The target is an acyl-CoA thioesterase from Gammaproteobacteria, possibly just one domain of the protein. Its site combines a helical face, the exposed edge of a β-sheet and a nearby loop.

Target sequence: MRLTNSQTIMNWDYLEPYTSELNVTHSDIDGMGHANNTCYAIWCENCAWKHSEDLGLTLQDYQRLDRGVVVHKASYNYLLPAFENNQLMIATWLTNCDYKLRLERRFQVINLQTKQTLMKAHWLMICTVLSTGKPARFPSKFIEVYGSAIVPSK

Starting minibinder, 63 residues: SKISFFFFFFLFFEQIKREGNTVKLRVLVLTRDGKKKDVDVEGILESPNHLTIDFEKLFKKKN

A model of the two together, with the target as the first chain:
């Protein structure tokens, strides 16, 4: 059966998400019977790495350039619980870039069975020289890759 | 005297201590030498379900 219209469409906050699917396993479940909230941070990090690789930046590129984008501030808004065997979709977007050193990334996790949003996250990232830890301007490669990937505001 | 972190935020946010809406968290980070390290950071509960973590102290520099 082909799924159509709004009942199969994810209610994403932004257009053009990078998405990845994941399943909640037994090891994710805490003593309260639902996924530990710390799981979301790991899911966000894995998704962000996959997204950067899809955009064309790899760990080798960061090392060669001696530059990275480093999370300076993170917020996580936990809206609804996830339970064992739930199938989830995580989306990420690059939503703002100052074309100097600041890059913002957002995340949203939706339960594929219920279509409800479980969590939203927001990262403020700062371009940093990896060898010194100091903030620095984006190399041109970062501007080309991240700047072109900024999605339209909703 | 300078430390550069390549952050991975691993699963274990261990809440060490809570004082009102301020929480002390232990997070696991990847340092630039490739080692995993526990680091204490401060978080703010903006509401019961909304956690904000400020990592600025990890980027503290020395002249």
């Amino acid at each position: 059966m082909r799924l159509t219209n709004s009942q199969t469409i994810m209610n994403w906050d932004y257009l053009e998400p990078y998405t990845s699917e994941l399943n909640v396993t037994h090891s994710d479940i805490d003593g309260m019977g639902h996924a530990n909230n710390t799981c979301y941070a790991i899911w966000c990090e894995n998704c962000a790495w996959k997204h950067s690789e899809d955009l064309g930046l790899t760990l080798q590129d960061y090392q060669r350039l001696d530059r990275g984008v480093v999370v300076h501030k993170a917020s996580y808004n936990y809206l609804l619980p996830a339970f064992e065997n739930n199938q989830l979709m995580i989306a990420t977007w690059l939503t703002n870039c100052d074309y100097k050193l600041r890059l913002e990334r957002r995340f949203q996790v939706i339960n594929l069975q219920t279509k409800q949003t479980l969590m939203k996250a927001h990262w403020l990232m700062i371009c940093t020289v990896l060898s010194t830890g100091k903030p620095a301007r984006f190399p041109s490669k970062f501007i080309e890759v991240y700047g072109s990937a900024i999605v339209p505001s909703k | 005297s300078k430390i550069s972190f390549f952050f991975f935020f691993f699963l274990f946010f261990e809440q060490i201590k809570r004082e009102g809406n301020t929480v002390k968290l232990r997070v696991l980070v990847l340092t630039r030498d490739g080692k995993k390290k526990d680091v204490d950071v401060e978080g703010i509960l903006e509401s019961p379900n909304h956690l904000t973590i400020d990592f600025e102290k990890l980027f503290k520099k020395k002249n």

Every structure here is computed, and every verdict on binding is a prediction from the modeled interface, not a measurement.

At the start, the binder's first strand lies along target T38, I42, E45 and W49. Its fourth strand and adjoining residues pair with the target backbone from H72 to Y78, and the binder's helix rests against target V70 to H72. Each step makes replacements in the incumbent, the best design so far.

## Step 1: F13M and E56S

Introducing F13M and E56S raises the binder's predicted affinity. In the first strand, M13 keeps the contact with target T38, adds a backbone hydrogen bond to it and reaches A41. Flexible methionine may fit this helical surface better than a rigid ring. S56, in the binder's helix, only grazes target H72, which E56 leaned on. The pose also shifts, so credit is hard to assign. Both replacements carry forward.

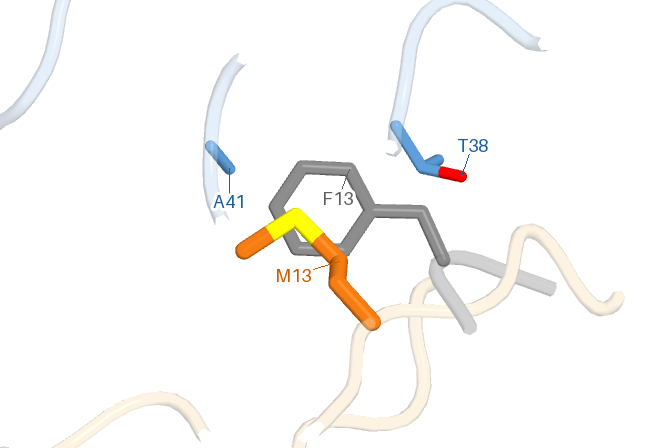
F13M beside target T38 and A41, with the old side chain gray, the new one orange and target residues blue. Only one of the repeated predictions is pictured each time, with dashes for its possible hydrogen bonds; a bond that most other predictions lack is treated as absent in the text.

## Step 2: F7T and F55M

F7T with F55M yields a binder expected to grip less firmly than the incumbent. Loop residue F7 lay against target W49 and Y62, whereas the small, polar T7 finds no lasting partner. M55 preserves the helix's contacts with target V71 and H72, but binder M13 loses its new ones. Lost aromatic packing may contribute. The incumbent stays.

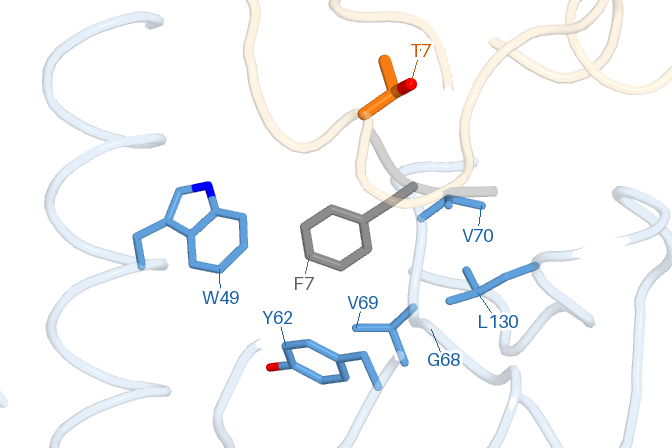
F7T near target W49, Y62, V70 and L130.

## Step 3: F6I and F59L

With F6I and F59L in place, predicted binding is about the same. In the loop, I6 only brushes target L130, where F6 made firm contact. In the helix, binder L59 still covers target V70 and H72, suggesting that an aliphatic side chain can do this job. Neither is kept.

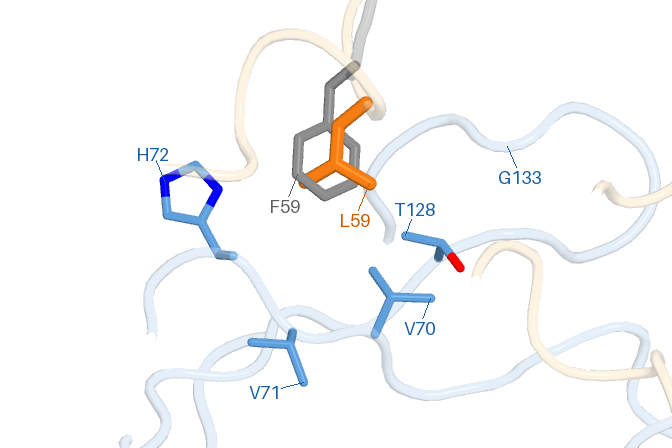
F59L near target V70, V71, H72 and T128.

## Step 4: I53V and D54Q

I53V and D54Q together impair modeled binding. Both sit in the pairing strand. V53 retains the backbone hydrogen bond with target A74 but, a carbon shorter, no longer reaches Y76. Q54 gains contact with target K73, which may not make up for that hydrophobic loss. The pair is dropped.

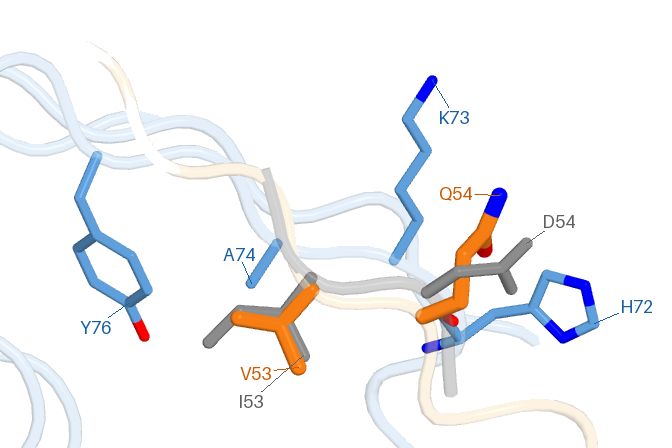
I53V and D54Q beside target H72, K73, A74 and Y76.

## Step 5: F6L and F9L

The F6L/F9L variant is predicted to bind about as well as the incumbent. L6 keeps the contact with target L130, as another hydrophobe might be expected to. L9 trades the first strand's ring contact with target W49 for a backbone hydrogen bond to E45. The incumbent stays.

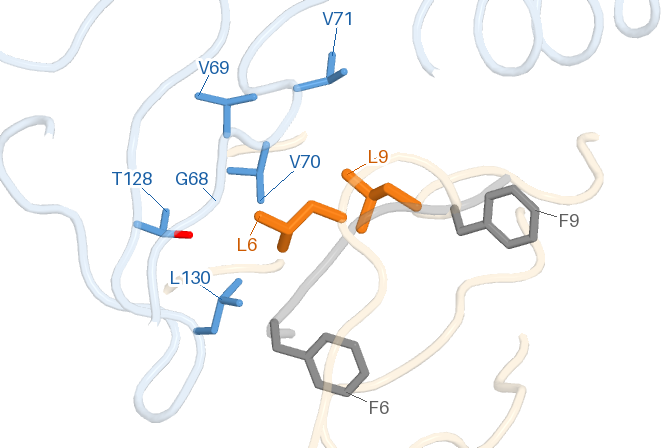
F6L and F9L near target V70, V71, T128 and L130, with the old binder laid onto the new pose.

## Step 6: F10Y and F55W

Introducing F10Y and F55W lowers predicted affinity. In the first strand, Y10 touches target A41 and E45 but loses F10's contact with V71 and its backbone hydrogen bond to E45. W55 keeps the same partners as F55. Either larger side chain could be a poorer fit, and neither is kept.

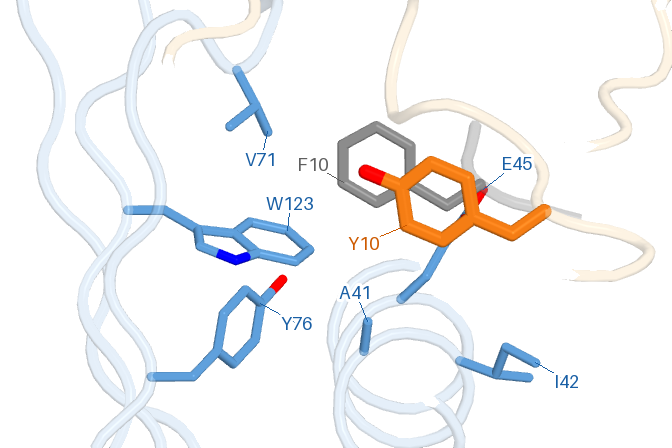
F10Y among target A41, I42, E45 and V71.

## Step 7: S4T and L51F

S4T with L51F gives a looser modeled grip. Loop residue T4 gains a hydrogen bond to the target L130 backbone and contact with L130 and S131, while F51 preserves strand pairing with target Y76. Binder M13 loses its hydrogen bond to T38, but the contacts do not clearly explain the decline. Both are dropped.

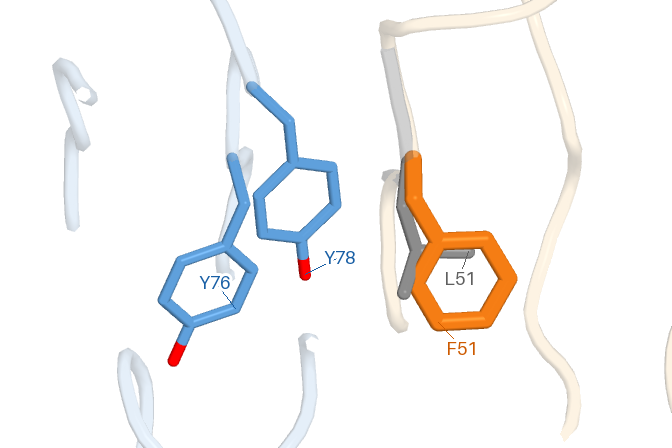
L51F beside target Y76 and Y78.

## Step 8: I3N and F9R

With I3N and F9R in place, predicted binding is much stronger. Binder position 3 has no lasting target contact before or after. R9 keeps F9's contact with target W49 and adds E45. Arginine can lie along an indole ring while bringing positive charge near a glutamate, which makes it the likelier cause, though it is not tested alone. Both carry forward.

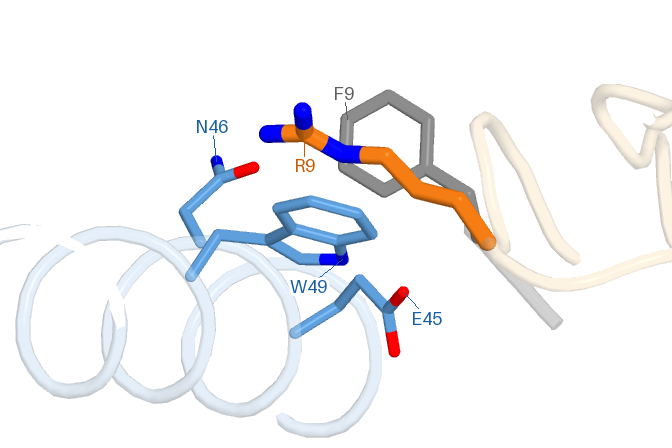
F9R beside target E45, N46 and W49.

## Step 9: M13Q and K60L

M13Q and K60L together severely impair modeled binding. Q13 loses the hold on target T38 and A41, suggesting that a polar amide suits this spot poorly. Loop residue L60 loses K60's backbone hydrogen bond with target G133. Binder R9 and F10 also shed contacts, so the damage spreads along the first strand. The incumbent stays.

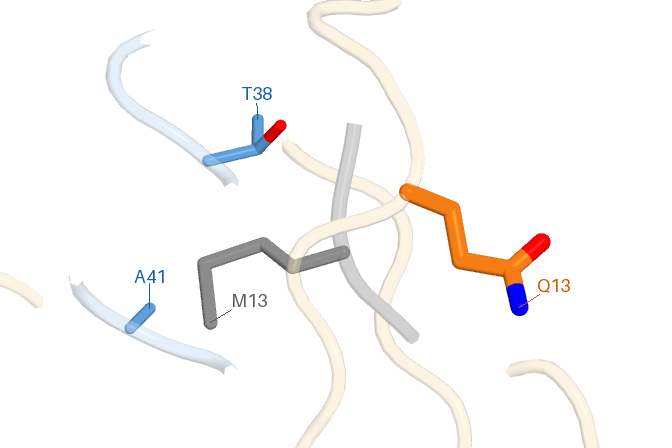
M13Q beside target T38 and A41.

## Step 10: F6Q and F55L

The F6Q/F55L variant is predicted to bind far worse. F6 now lies along the target loop from L130 to G133, while Q6 merely skims L130. Since isoleucine and leucine were tolerated here earlier, polarity may be the problem. L55 keeps its partners, though binder F59 loses target T128. Neither is kept.

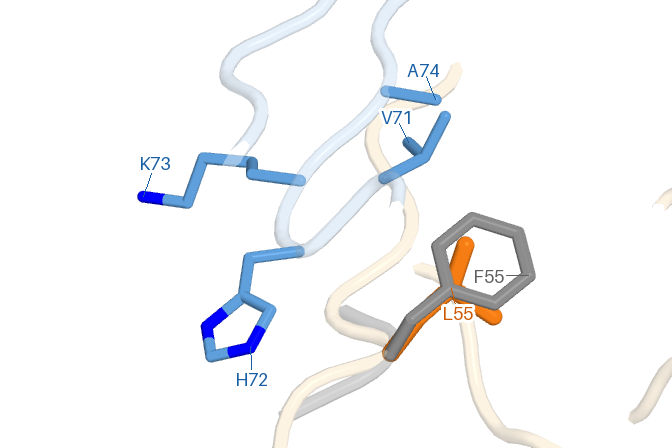
F55L beside target V71, H72, K73 and A74.

## Step 11: R9H and H50L

Introducing R9H and H50L lowers predicted affinity. H9 still contacts target W49 and hydrogen-bonds to E45, but it is shorter than arginine and mostly uncharged. In the pairing strand, L50 stays against target N77 but cannot make H50's hydrogen bond to S75. Binder F59 also loses contacts. Either replacement could be responsible, and both are dropped.

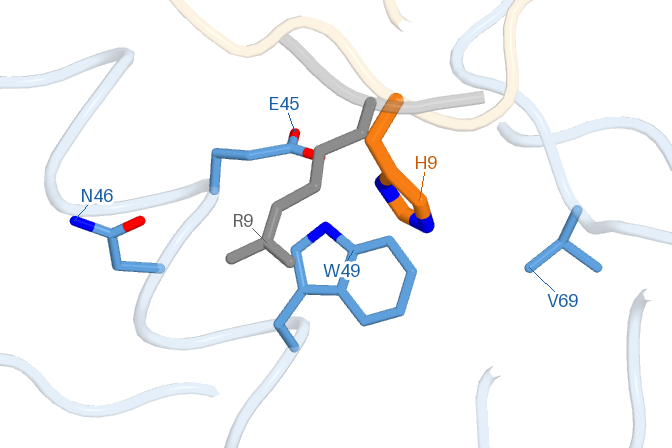
R9H near target E45, N46, W49 and V69.

## Step 12: E14I and R32Q

E14I with R32Q yields a binder expected to grip just as firmly. First-strand position 14 only grazes target T38 either way. Loop residue Q32 keeps target L130 but loses S131, while binder R9 gains a salt bridge with E45. These changes may be minor or may cancel. The incumbent stays.

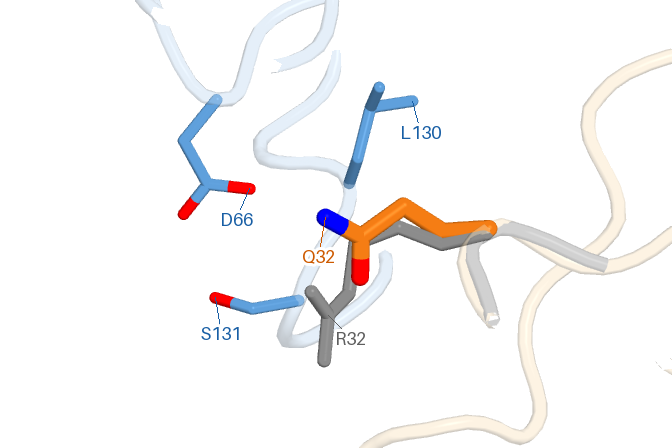
R32Q near target D66, L130 and S131.

## Step 13: F8L and F12Q

With F8L and F12Q in place, predicted binding is stronger. In the first strand, L8 remains against target W49 and L130 but gives up target L59. Position 12 only brushes target I42 before and after. Leucine may sit more comfortably, and glutamine may suit a peripheral spot, but no added contact explains the gain. Both carry forward.

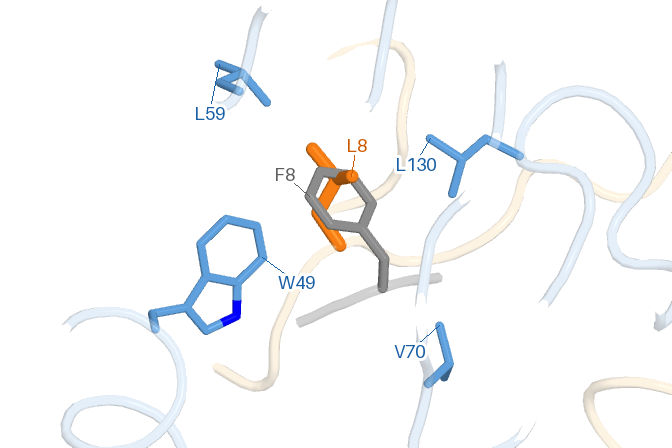
F8L among target W49, L59, V70 and L130.

## Step 14: F10Y and F59N

F10Y and F59N together impair modeled binding. This time Y10 keeps the backbone hydrogen bond to target E45 and adds V71. The small, polar N59 abandons the patch of target V70, V71, H72 and T128. That looks like the main cost, although tyrosine also appeared in an earlier setback. Neither is kept.

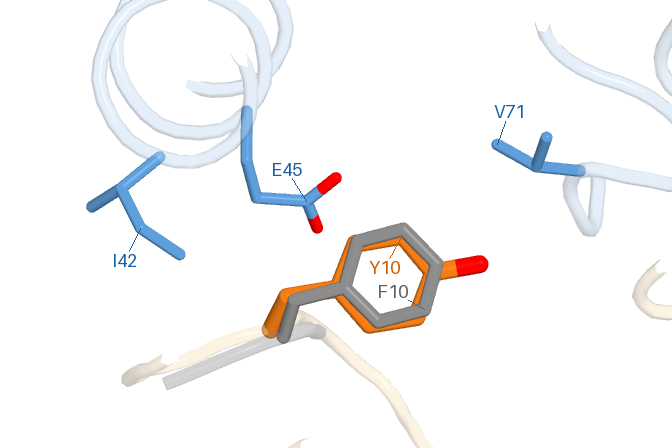
F10Y beside target I42, E45 and V71.

## Step 15: F7H and R32Q

The F7H/R32Q variant is predicted to match the incumbent. H7 keeps F7's contact with target V70, so a more polar ring seems acceptable. Q32 loses the salt bridge with target D66 and contact with S131, but hydrogen-bonds to the L130 backbone, perhaps an even trade. The incumbent stays.

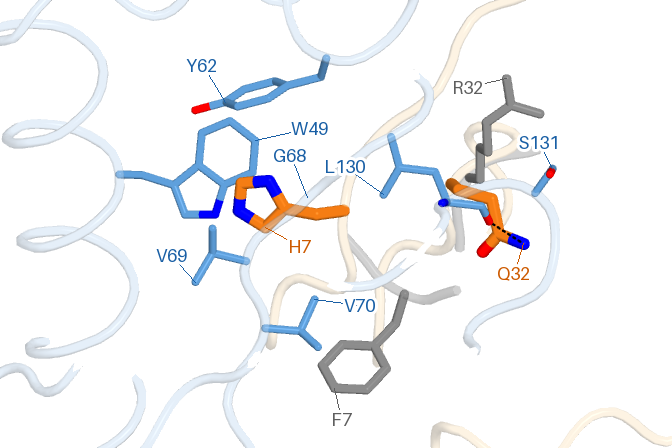
R32Q and F7H near target W49, V70, L130 and S131.

## Step 16: L8H and R9L

Introducing L8H and R9L lowers predicted affinity. H8 keeps target W49 but leaves L130 for V69 and V70, hydrogen-bonding to the V69 backbone. L9 retains target E45 and W49 and gains a backbone hydrogen bond to E45, yet loses arginine's charge and its hydrogen bond to N46. Binder F6 and F59 both lose target T128. The result fits a preference for arginine without isolating it, and both replacements are dropped.

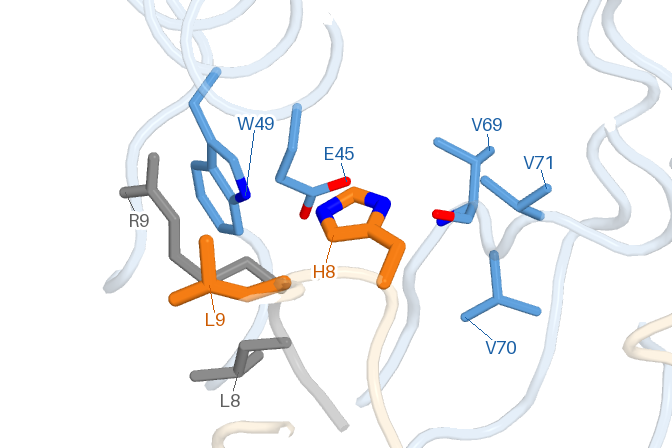
L8H and R9L near target E45, W49, V69 and V70, with the old binder laid onto the new pose.

## Step 17: F10R and F55L

F10R with F55L gives a much looser modeled grip. R10 adds a salt bridge with target E45 and contact with V71, and L55 keeps its partners, while binder F59 loses target V71 and T128. These contacts hardly explain so large a fall. F55L features in two large declines, making it a suspect, though never on its own. Neither is kept.

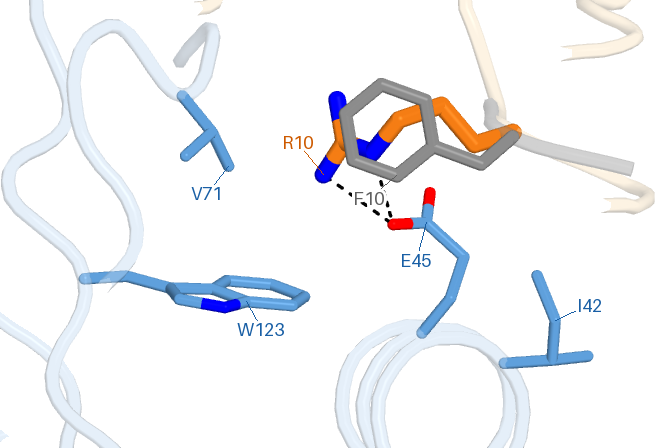
F10R among target I42, E45, V71 and W123.

## The resulting design

The best design overall comes from step 13 and carries I3N, F8L, F9R, F12Q, F13M and E56S. It is predicted to bind far better than the start, with a confidently modeled interface.

Final sequence: SKNSFFFLRFLQMEQIKREGNTVKLRVLVLTRDGKKKDVDVEGILESPNHLTIDFSKLFKKKN

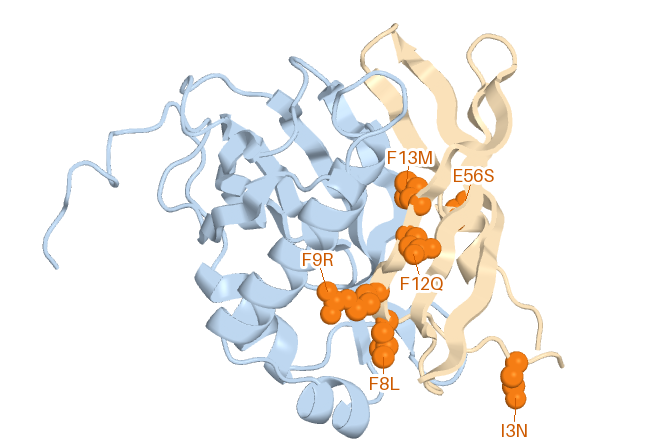
The whole final complex, with the target pale blue, the binder pale orange and side chains that differ from the start as orange spheres.

## What this target wants

The predictions favor backbone pairing of binder N49, L51, I53 and F55 with target Y78, Y76, A74 and H72. Alongside it, they favor isoleucine at 53 to reach target Y76 and a hydrogen-bonding histidine at 50 for S75.

Against the target's helical face, they favor leucine at binder position 8 by W49, arginine at 9 by E45, N46 and W49, phenylalanine at 10 by E45, and methionine at 13 by T38 and A41. Around target V70, T128 and L130, they favor hydrophobes at binder positions 6 and 59 and a ring at 7. Binder positions 14 and 32 appear more forgiving.

Since replacements came in pairs, the cautions are inferences. Avoid polar amides at binder positions 6, 13 and 59, and be wary of replacing F10 or F55, as every variant that did so has weaker predicted binding. An extra hydrogen bond or salt bridge is no guarantee of a predicted gain, especially when hydrophobic packing is lost elsewhere.